Scientist: The target is a phage tail protein from the Vibrio harveyi group.

Target sequence: MRVMLCLGDFVFSPAKNTEYEKLSRRFKSGWQAQERMGQKPVKQLVSLPLETLTLSGTWFQATGVEALNTLRGMMTMPHTLTNNAGDNLGRWTIENVEENQDIILSDGEPMKVQFSIQLEEYS

Starting minibinder: SNKIKYVEMEFEETVQFNKKKNSAKLTVVIKVGDKEAERIQELKMKAIDDEFEEKVDEMVEKNMKLAKKKLKEMLDEELNQ

Co-folded model of the target and the binder:
Amino acid sequence: MRVMLCLGDFVFSPAKNTEYEKLSRRFKSGWQAQERMGQKPVKQLVSLPLETLTLSGTWFQATGVEALNTLRGMMTMPHTLTNNAGDNLGRWTIENVEENQDIILSDGEPMKVQFSIQLEEYS
Amino acid sequence: SNKIKYVEMEFEETVQFNKKKNSAKLTVVIKVGDKEAERIQELKMKAIDDEFEEKVDEMVEKNMKLAKKKLKEMLDEELNQ
């Protein structure tokens, strides 16, 4: 089975119809330099970066809705993030789950669910 | 006599897949103070398979090394003024 990422027991994979189309990785930090006469500046990192990851795409039908429900249930604690090579990327929290249902069938089931999931590094 | 200069930096990497074109687009944006640098590269192949994914990983790794180098240059320039 081809795996893109694992967040705890949740698998992002085309084989499970849970693939993502876009991955964004962002971090932000601050630096300062203290200038001294006759010496090179002293540079210090003054805010340690915590990374955020945003995964987005389109999922389909009942499988997509159930996957988002599973992810919402995981928002109460951090989970281990593992890449496709099996590397442990640390623990991450689910900070936001967005869902936009599209093309709803007569029985109330959406054909298309647009999603965005924001993860934040846990320490 | 001591002068402190503070500079914020931000790094953002985005990979966007397009299944219709069998392509992936990498965008890297670096911000240091009021200055910004951007790198964009696109990879297109015949199929989205294991070889495609390996090539995407290679593209990301290569551009991350170049972006980190550029970020370091921009930080040094801002902090040494």
């Amino acid at each position: 089975m081809r795996v893109m990422l694992c967040l705890g027991d949740f698998v992002f994979s085309p084989a499970k119809n849970t693939e993502y189309e876009k991955l964004s990785r962002r971090f932000k930090s601050g630096w300062q330099a203290q200038e001294r006469m006759g010496q090179k500046p002293v540079k210090q990192l003054v805010s340690l970066p915590l990374e955020t990851l945003t995964l987005s795409g389109t999922w389909f039908q009942a499988t997509g809705v159930e996957a988002l429900n599973t992810l919402r249930g995981m928002m109460t604690m951090p989970h281990t993030l593992t890449n496709n090579a099996g590397d442990n990327l640390g623990r991450w929290t689910i900070e936001n789950v967005e869902e936009n249902q599209d093309i709803i069938l007569s029985d109330g089931e959406p054909m298309k669910v647009q999603f965005s999931i924001q993860l934040e590094e846990y320490s | 006599s001591n002068k402190i200069k503070y500079v914020e930096m931000e790094f953002e990497e985005t990979v966007q897949f397009n299944k219709k074109k069998n392509s992936a687009k990498l965008t890297v944006v670096i911000k240091v103070g009021d200055k910004e640098a951007e790198r964009i590269q696109e990879l297109k192949m015949k199929a989205i398979d294991d070889e495609f994914e390996e090539k995407v990983d290679e593209m990301v790794e290569k551009n991350m090394k170049l972006a980190k180098k550029k970020l370091k240059e921009m930080l040094d320039e801002e902090l040494n003024q």

All structures and effects on binding here are computed predictions, not measurements.

With the starting design as the reference, does the binder swap K72M undermine what it already does well?

Colleague: No, it keeps pace in predicted binding. Position 72 lies in the binder's helix, where neither lysine nor methionine makes lasting contact with the target.

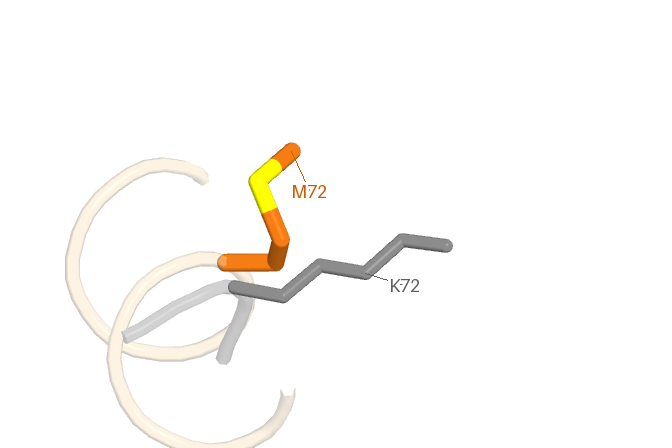
K72M, with the old side chain gray and the new one orange; target residues, blue in close-ups, are too distant to appear here. Only one of the repeated predictions is pictured each time, with dashes for its possible hydrogen bonds; the discussion ignores those that don't recur across predictions.

Scientist: Which direction does binding move with E53F?

Colleague: Nowhere; the prediction stays flat. This helix position trades a salt bridge with target R2 for a ring lying against target R2, M4 and P14. Binder F17 also gains contact with target M4 and Y20. The added nonpolar contact may just offset the lost charge pair.

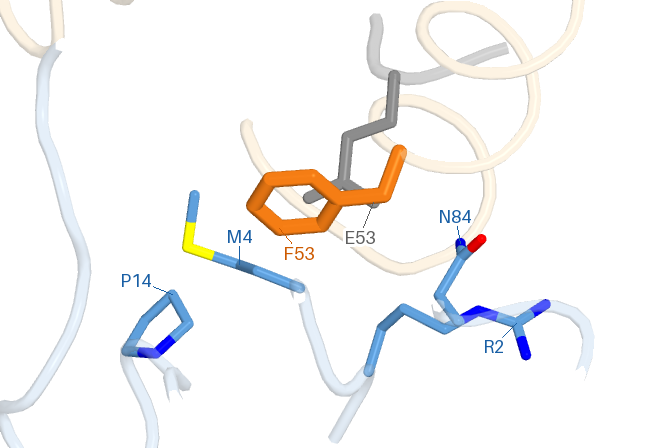
E53F beside target R2, M4, P14 and N84.

Scientist: Does M9F+K21N+E53F make a better or a worse binder?

Colleague: Neither; it is predicted to stay comparable. On the binder's first strand, F9 keeps methionine's contacts with target F27, S29 and W31. Loop position 21 has no stable contact either way, and F53 meets target M4 instead of R2. The starting design remains the reference.

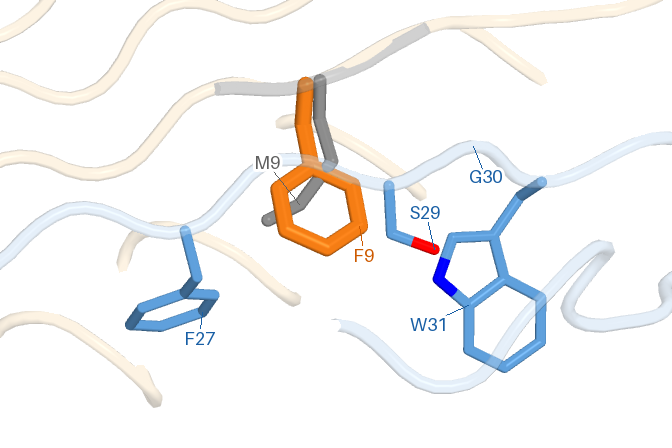
M9F beside target F27, S29, G30 and W31.

Scientist: Does V15L undermine the reference?

Colleague: No, modelled binding holds level. Valine and leucine both form a backbone hydrogen bond with target L23. Such pairing between strands uses main-chain atoms, which probably explains why the larger side chain is tolerated.

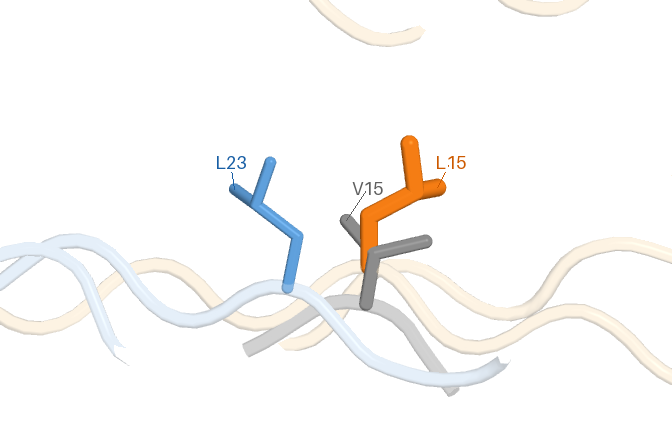
V15L beside target L23.

Scientist: Which way does binding go with Y6F+Q16Y+Q81D?

Colleague: Downward, in the prediction. Strand position 6 loses its hydroxyl and shifts from target G30 and V46 to Q32. Binder Y16 retains contact with target K22 and adds E21, while the binder's last residue loses a faint touch on target E35. No single swap can be blamed.

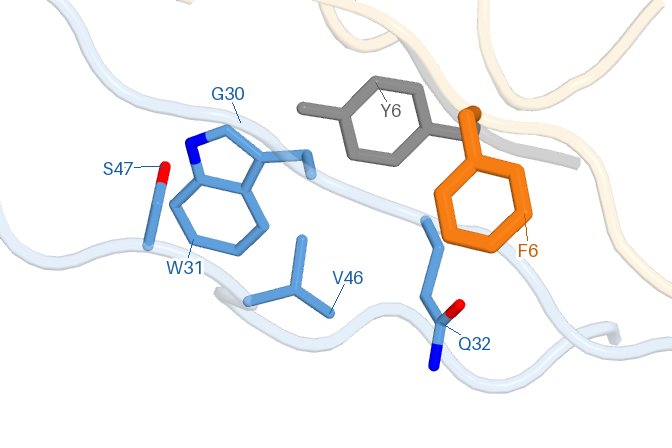
Y6F near target G30, Q32 and V46.

Scientist: Is the candidate with F11V+E53F+K72M a better or a worse binder?

Colleague: A better one, as predicted, and it becomes the reference. The smaller V11 keeps the backbone pairing and side-chain contact with target F27, which binder M64 now reaches too. F53 gives up the salt bridge to nestle among target R2, M4, P14 and N84, and binder F17 gains target M4 and Y20. M72 stays off the interface.

E53F and K72M are each neutral alone, so valine, which suits strands, may be contributing. But F11V is not isolated, and the gain may need the combination.

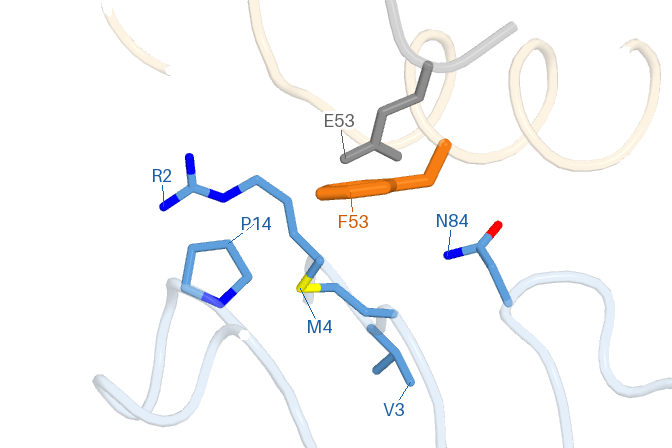
E53F among target R2, V3, M4, P14 and N84.

Scientist: Does V60M undermine this new reference?

Colleague: No, its computed binding keeps pace. The longer methionine reaches from the helix to target L23, where valine has no stable contact, while binder F53 loses target R2. The changes may cancel, and the swap is not kept.

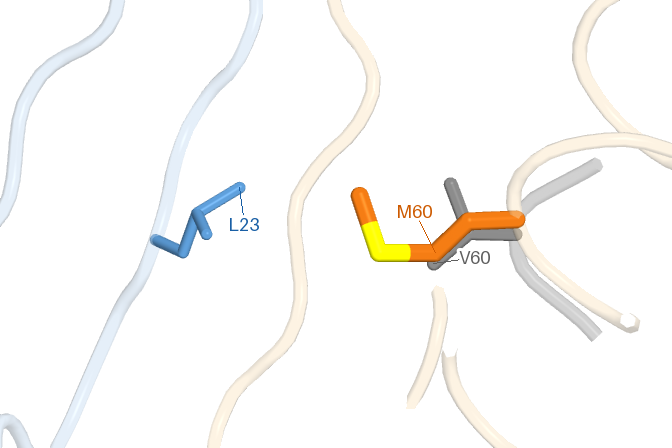
V60M beside target L23.

Scientist: Where does binding move with Y6N+M9I+I48D?

Colleague: Nowhere, according to the prediction, so the reference stands. Binder N6 hydrogen-bonds to target Q32 in place of tyrosine's contacts with G30 and V46. I9 stays paired with target S29 but loses W31, and loop position 48 only grazes target R2 either way. These positions seem fairly permissive.

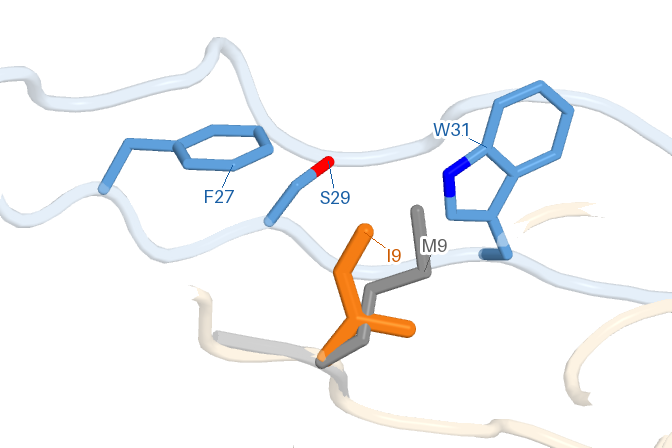
M9I beside target F27, S29 and W31.

Scientist: Would you judge F53V+D57E+D76P better or worse?

Colleague: Worse in predicted binding. All are helix swaps. The small V53 retains target N84 but loses R2, M4 and P14. E57 turns a glancing contact into a hydrogen bond with the backbone of target N84. P76 loses the salt bridge to target K43, and proline may also distort the helix. Either loss could matter.

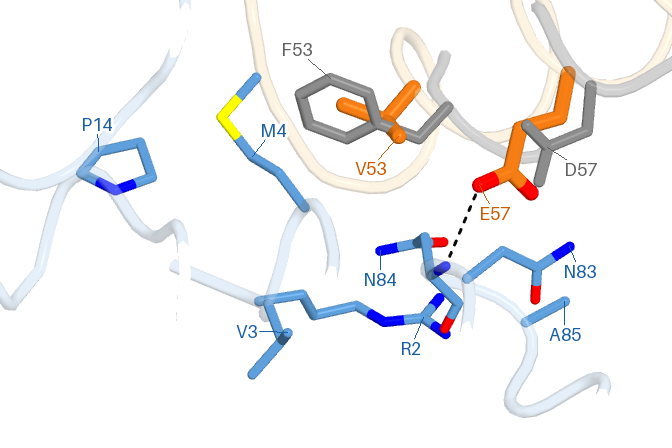
F53V+D57E near target R2, M4, P14, N83, N84 and A85.

Scientist: Does F53R undercut what the reference does well?

Colleague: Yes, it weakens predicted binding. Arginine still touches target M4 and forms a salt bridge with target E19, but leaves R2, P14 and N84. Binder F17 also loses target M4 and Y20. New polar links from binder D50 and D57 apparently cannot compensate, which suggests this patch suits a nonpolar ring better than a long, positive side chain.

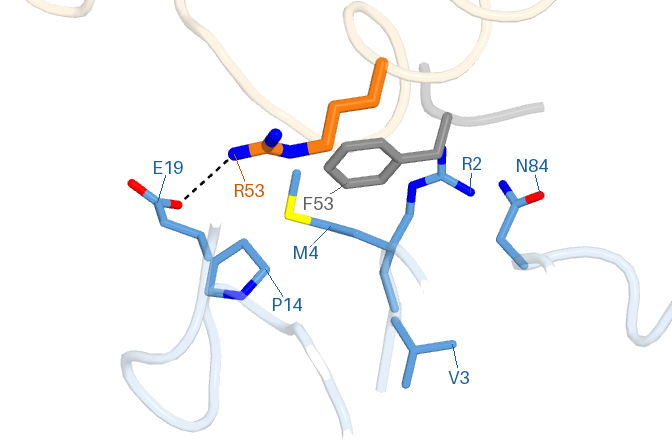
F53R near target R2, M4, P14, E19 and N84.

Scientist: Which direction does E12G+D49E+F53N take binding?

Colleague: Steeply downward in the prediction. In the reference, strand residue E12 brushes target S24 through R26, loop residue D49 brushes target R2, and F53 covers the patch around target M4. This candidate cannot be placed reliably, so its contacts are unknown. Glycine might loosen the strand, and asparagine lacks the ring's nonpolar surface.

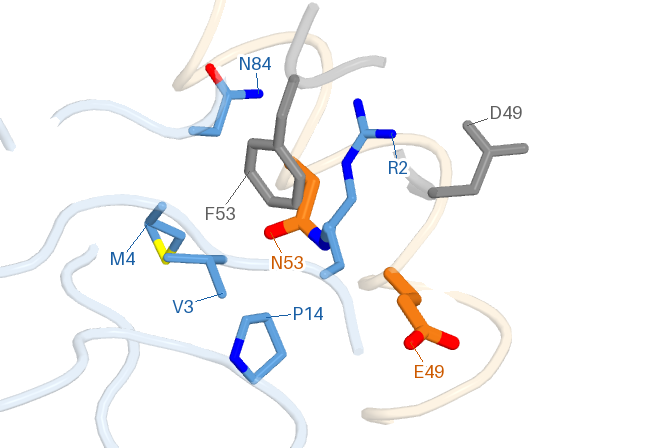
F53N+D49E with target R2, V3, M4, P14 and N84.

Scientist: Does E13R turn this into a better or a worse binder?

Colleague: A far worse one, as modelled. Strand position 13 keeps its backbone bond with target R25, but now sets a positive charge beside that arginine. Repulsion is the likely cause. Contacts also slip farther away: binder Q16 and F17 loosen their hold on target E21, and F53 loses target P14.

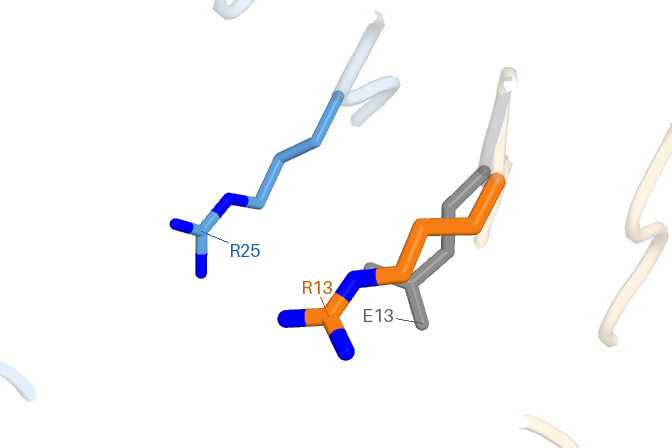
E13R beside target R25.

Scientist: Does K3Y+E12D+F17L undermine the reference?

Colleague: Yes, expected binding falls. Along the strand, Y3 keeps lysine's contacts with target E35, and D12 gains a salt bridge with target R26. L17 retains target Y20 and E21 but no longer reaches M4. That loss is a plausible cause, though this candidate cannot separate the swaps.

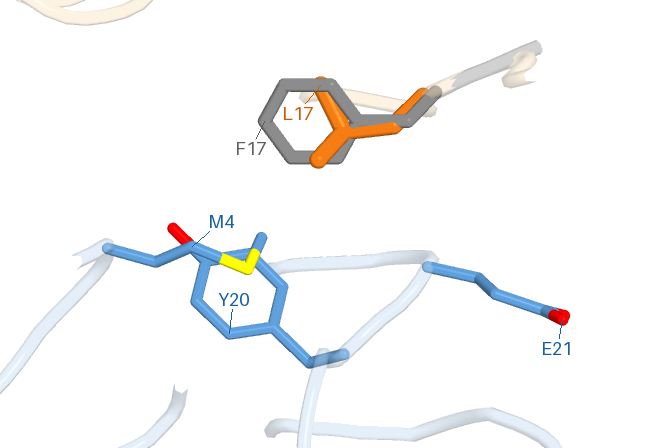
F17L beside target M4, Y20 and E21.

Scientist: How does binding move with E12W+Q16K+K19S?

Colleague: Downward, by the prediction. W12 rests against target R26, which glutamate only skims. K16 loses glutamine's hydrogen bond to the backbone of target E21 and brings a like charge near target K22. In the adjoining loop, S19 drops the salt bridge with target E19. Poorer charge matching may account for the decline.

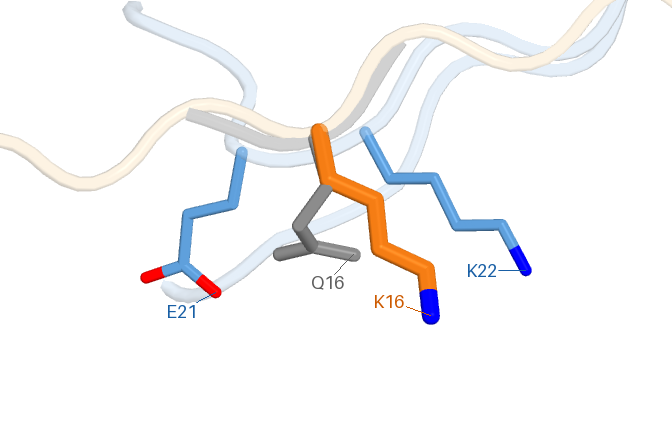
Q16K beside target E21 and K22.

Scientist: Is F17L alone better or worse?

Colleague: Worse, as computed. Leucine preserves the backbone pairing and contact with target E21 but loses M4 and Y20, and binder M64 comes away from target F27. With the swap isolated, it appears that this end of the strand needs the ring's reach and breadth, beyond simple hydrophobicity.

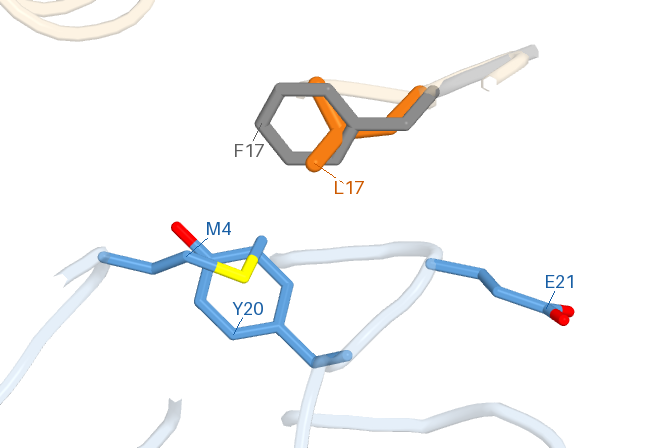
F17L with target M4, Y20 and E21.

Scientist: Does K5S+E12F+Q16A erode what the reference offers?

Colleague: Yes, predicted binding drops sharply. S5 keeps the backbone bond with target A33, and F12 lies more fully against target S24 and R26. A16 loses the hydrogen bond to target E21 and most contact with K22. That may contribute, but the contacts do not clearly explain so large a fall.

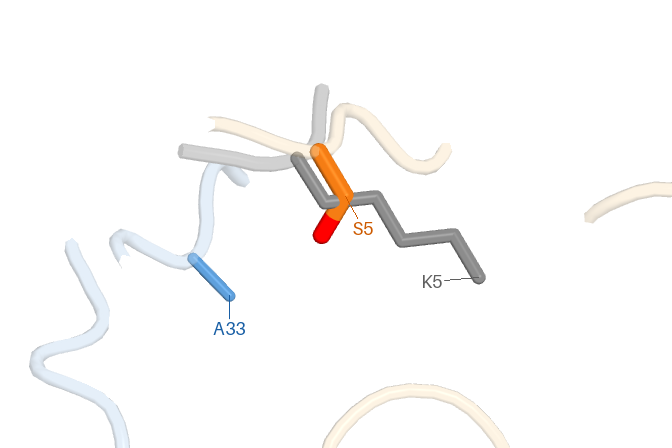
K5S beside target A33.

Scientist: Which direction does binding move with E13L?

Colleague: Upward in the prediction, and this candidate becomes the reference. Like the glutamate it replaces, leucine makes only a backbone bond with target R25; the starting design's salt bridge there is already absent. Binder V15 gains contact with target L23, and D57 bonds to the backbone of target A85. Binder E12 takes over from T14 in bonding to target S24, while Q16 loses target K22 and M64 loses target F27.

Leucine may help the strand settle, but no direct contact of its own explains the gain.

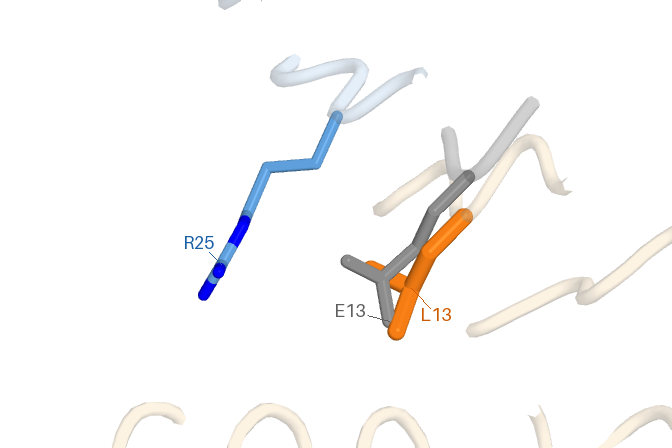
E13L beside target R25.

Scientist: Does K3R+I4L+E10Q give a better or a worse binder?

Colleague: Neither; modelled binding is comparable, so the reference stays. R3 keeps the backbone bond with target E35, and L4 shifts from target Q32 to Q34. Q10 replaces the salt bridge to target R26 with a hydrogen bond and loses contact with K28. A neutral polar partner may be enough there.

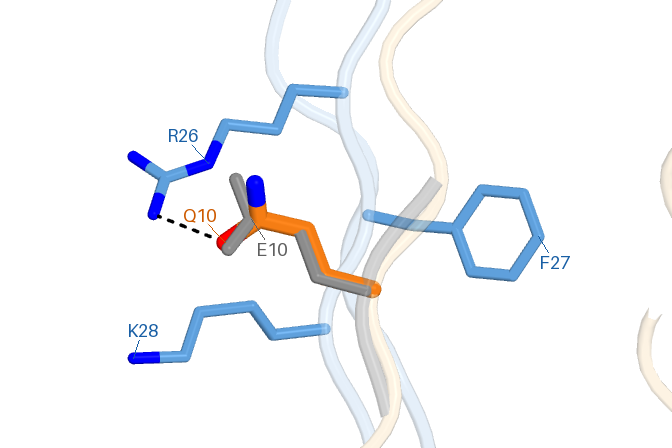
E10Q beside target R26, F27 and K28.

Scientist: Which design ranks highest overall?

Colleague: The one carrying F11V+E13L+E53F+K72M. It is predicted to bind far better than the start, with a confidently modelled interface.

Its sequence: SNKIKYVEMEVELTVQFNKKKNSAKLTVVIKVGDKEAERIQELKMKAIDDEFFEKVDEMVEKNMKLAKKKLMEMLDEELNQ

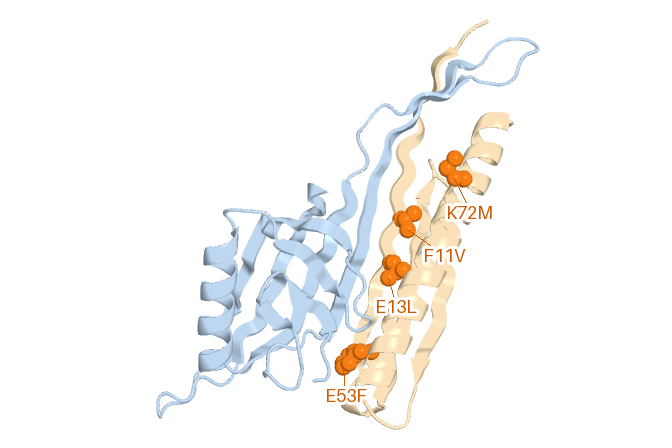
The whole final complex, with the target pale blue, the binder pale orange and the side chains changed by F11V+E13L+E53F+K72M as orange spheres.

Scientist: What does this target want from a binder?

Colleague: The predictions favor a long strand whose odd-numbered residues, from 3 to 17, pair by backbone hydrogen bonds with the target from E35 back to E21. At one end, they favor aromatic rings at binder 17 and 53 around target M4, although F53 alone brings no gain. Mid-strand, they favor leucine at 13, with valine at 11 as part of an improved combination.

The best design also keeps polar partners: binder Q16 for the backbone of target E21, K19 for target E19, and D76 for target K43. Candidates that swap these out fare worse, though always with other swaps present. Its helix lays L71 against target F27 and L75 against target W31. Binder positions 3, 4, 9, 10, 15, 60 and 72 appear to allow some variation.

The predictions argue against a positive charge facing target R25, and possibly K22, against shrinking binder F17 to leucine, and against arginine at 53. Less certainly, they disfavor small side chains at 53, glycine in the strand and proline in the helix.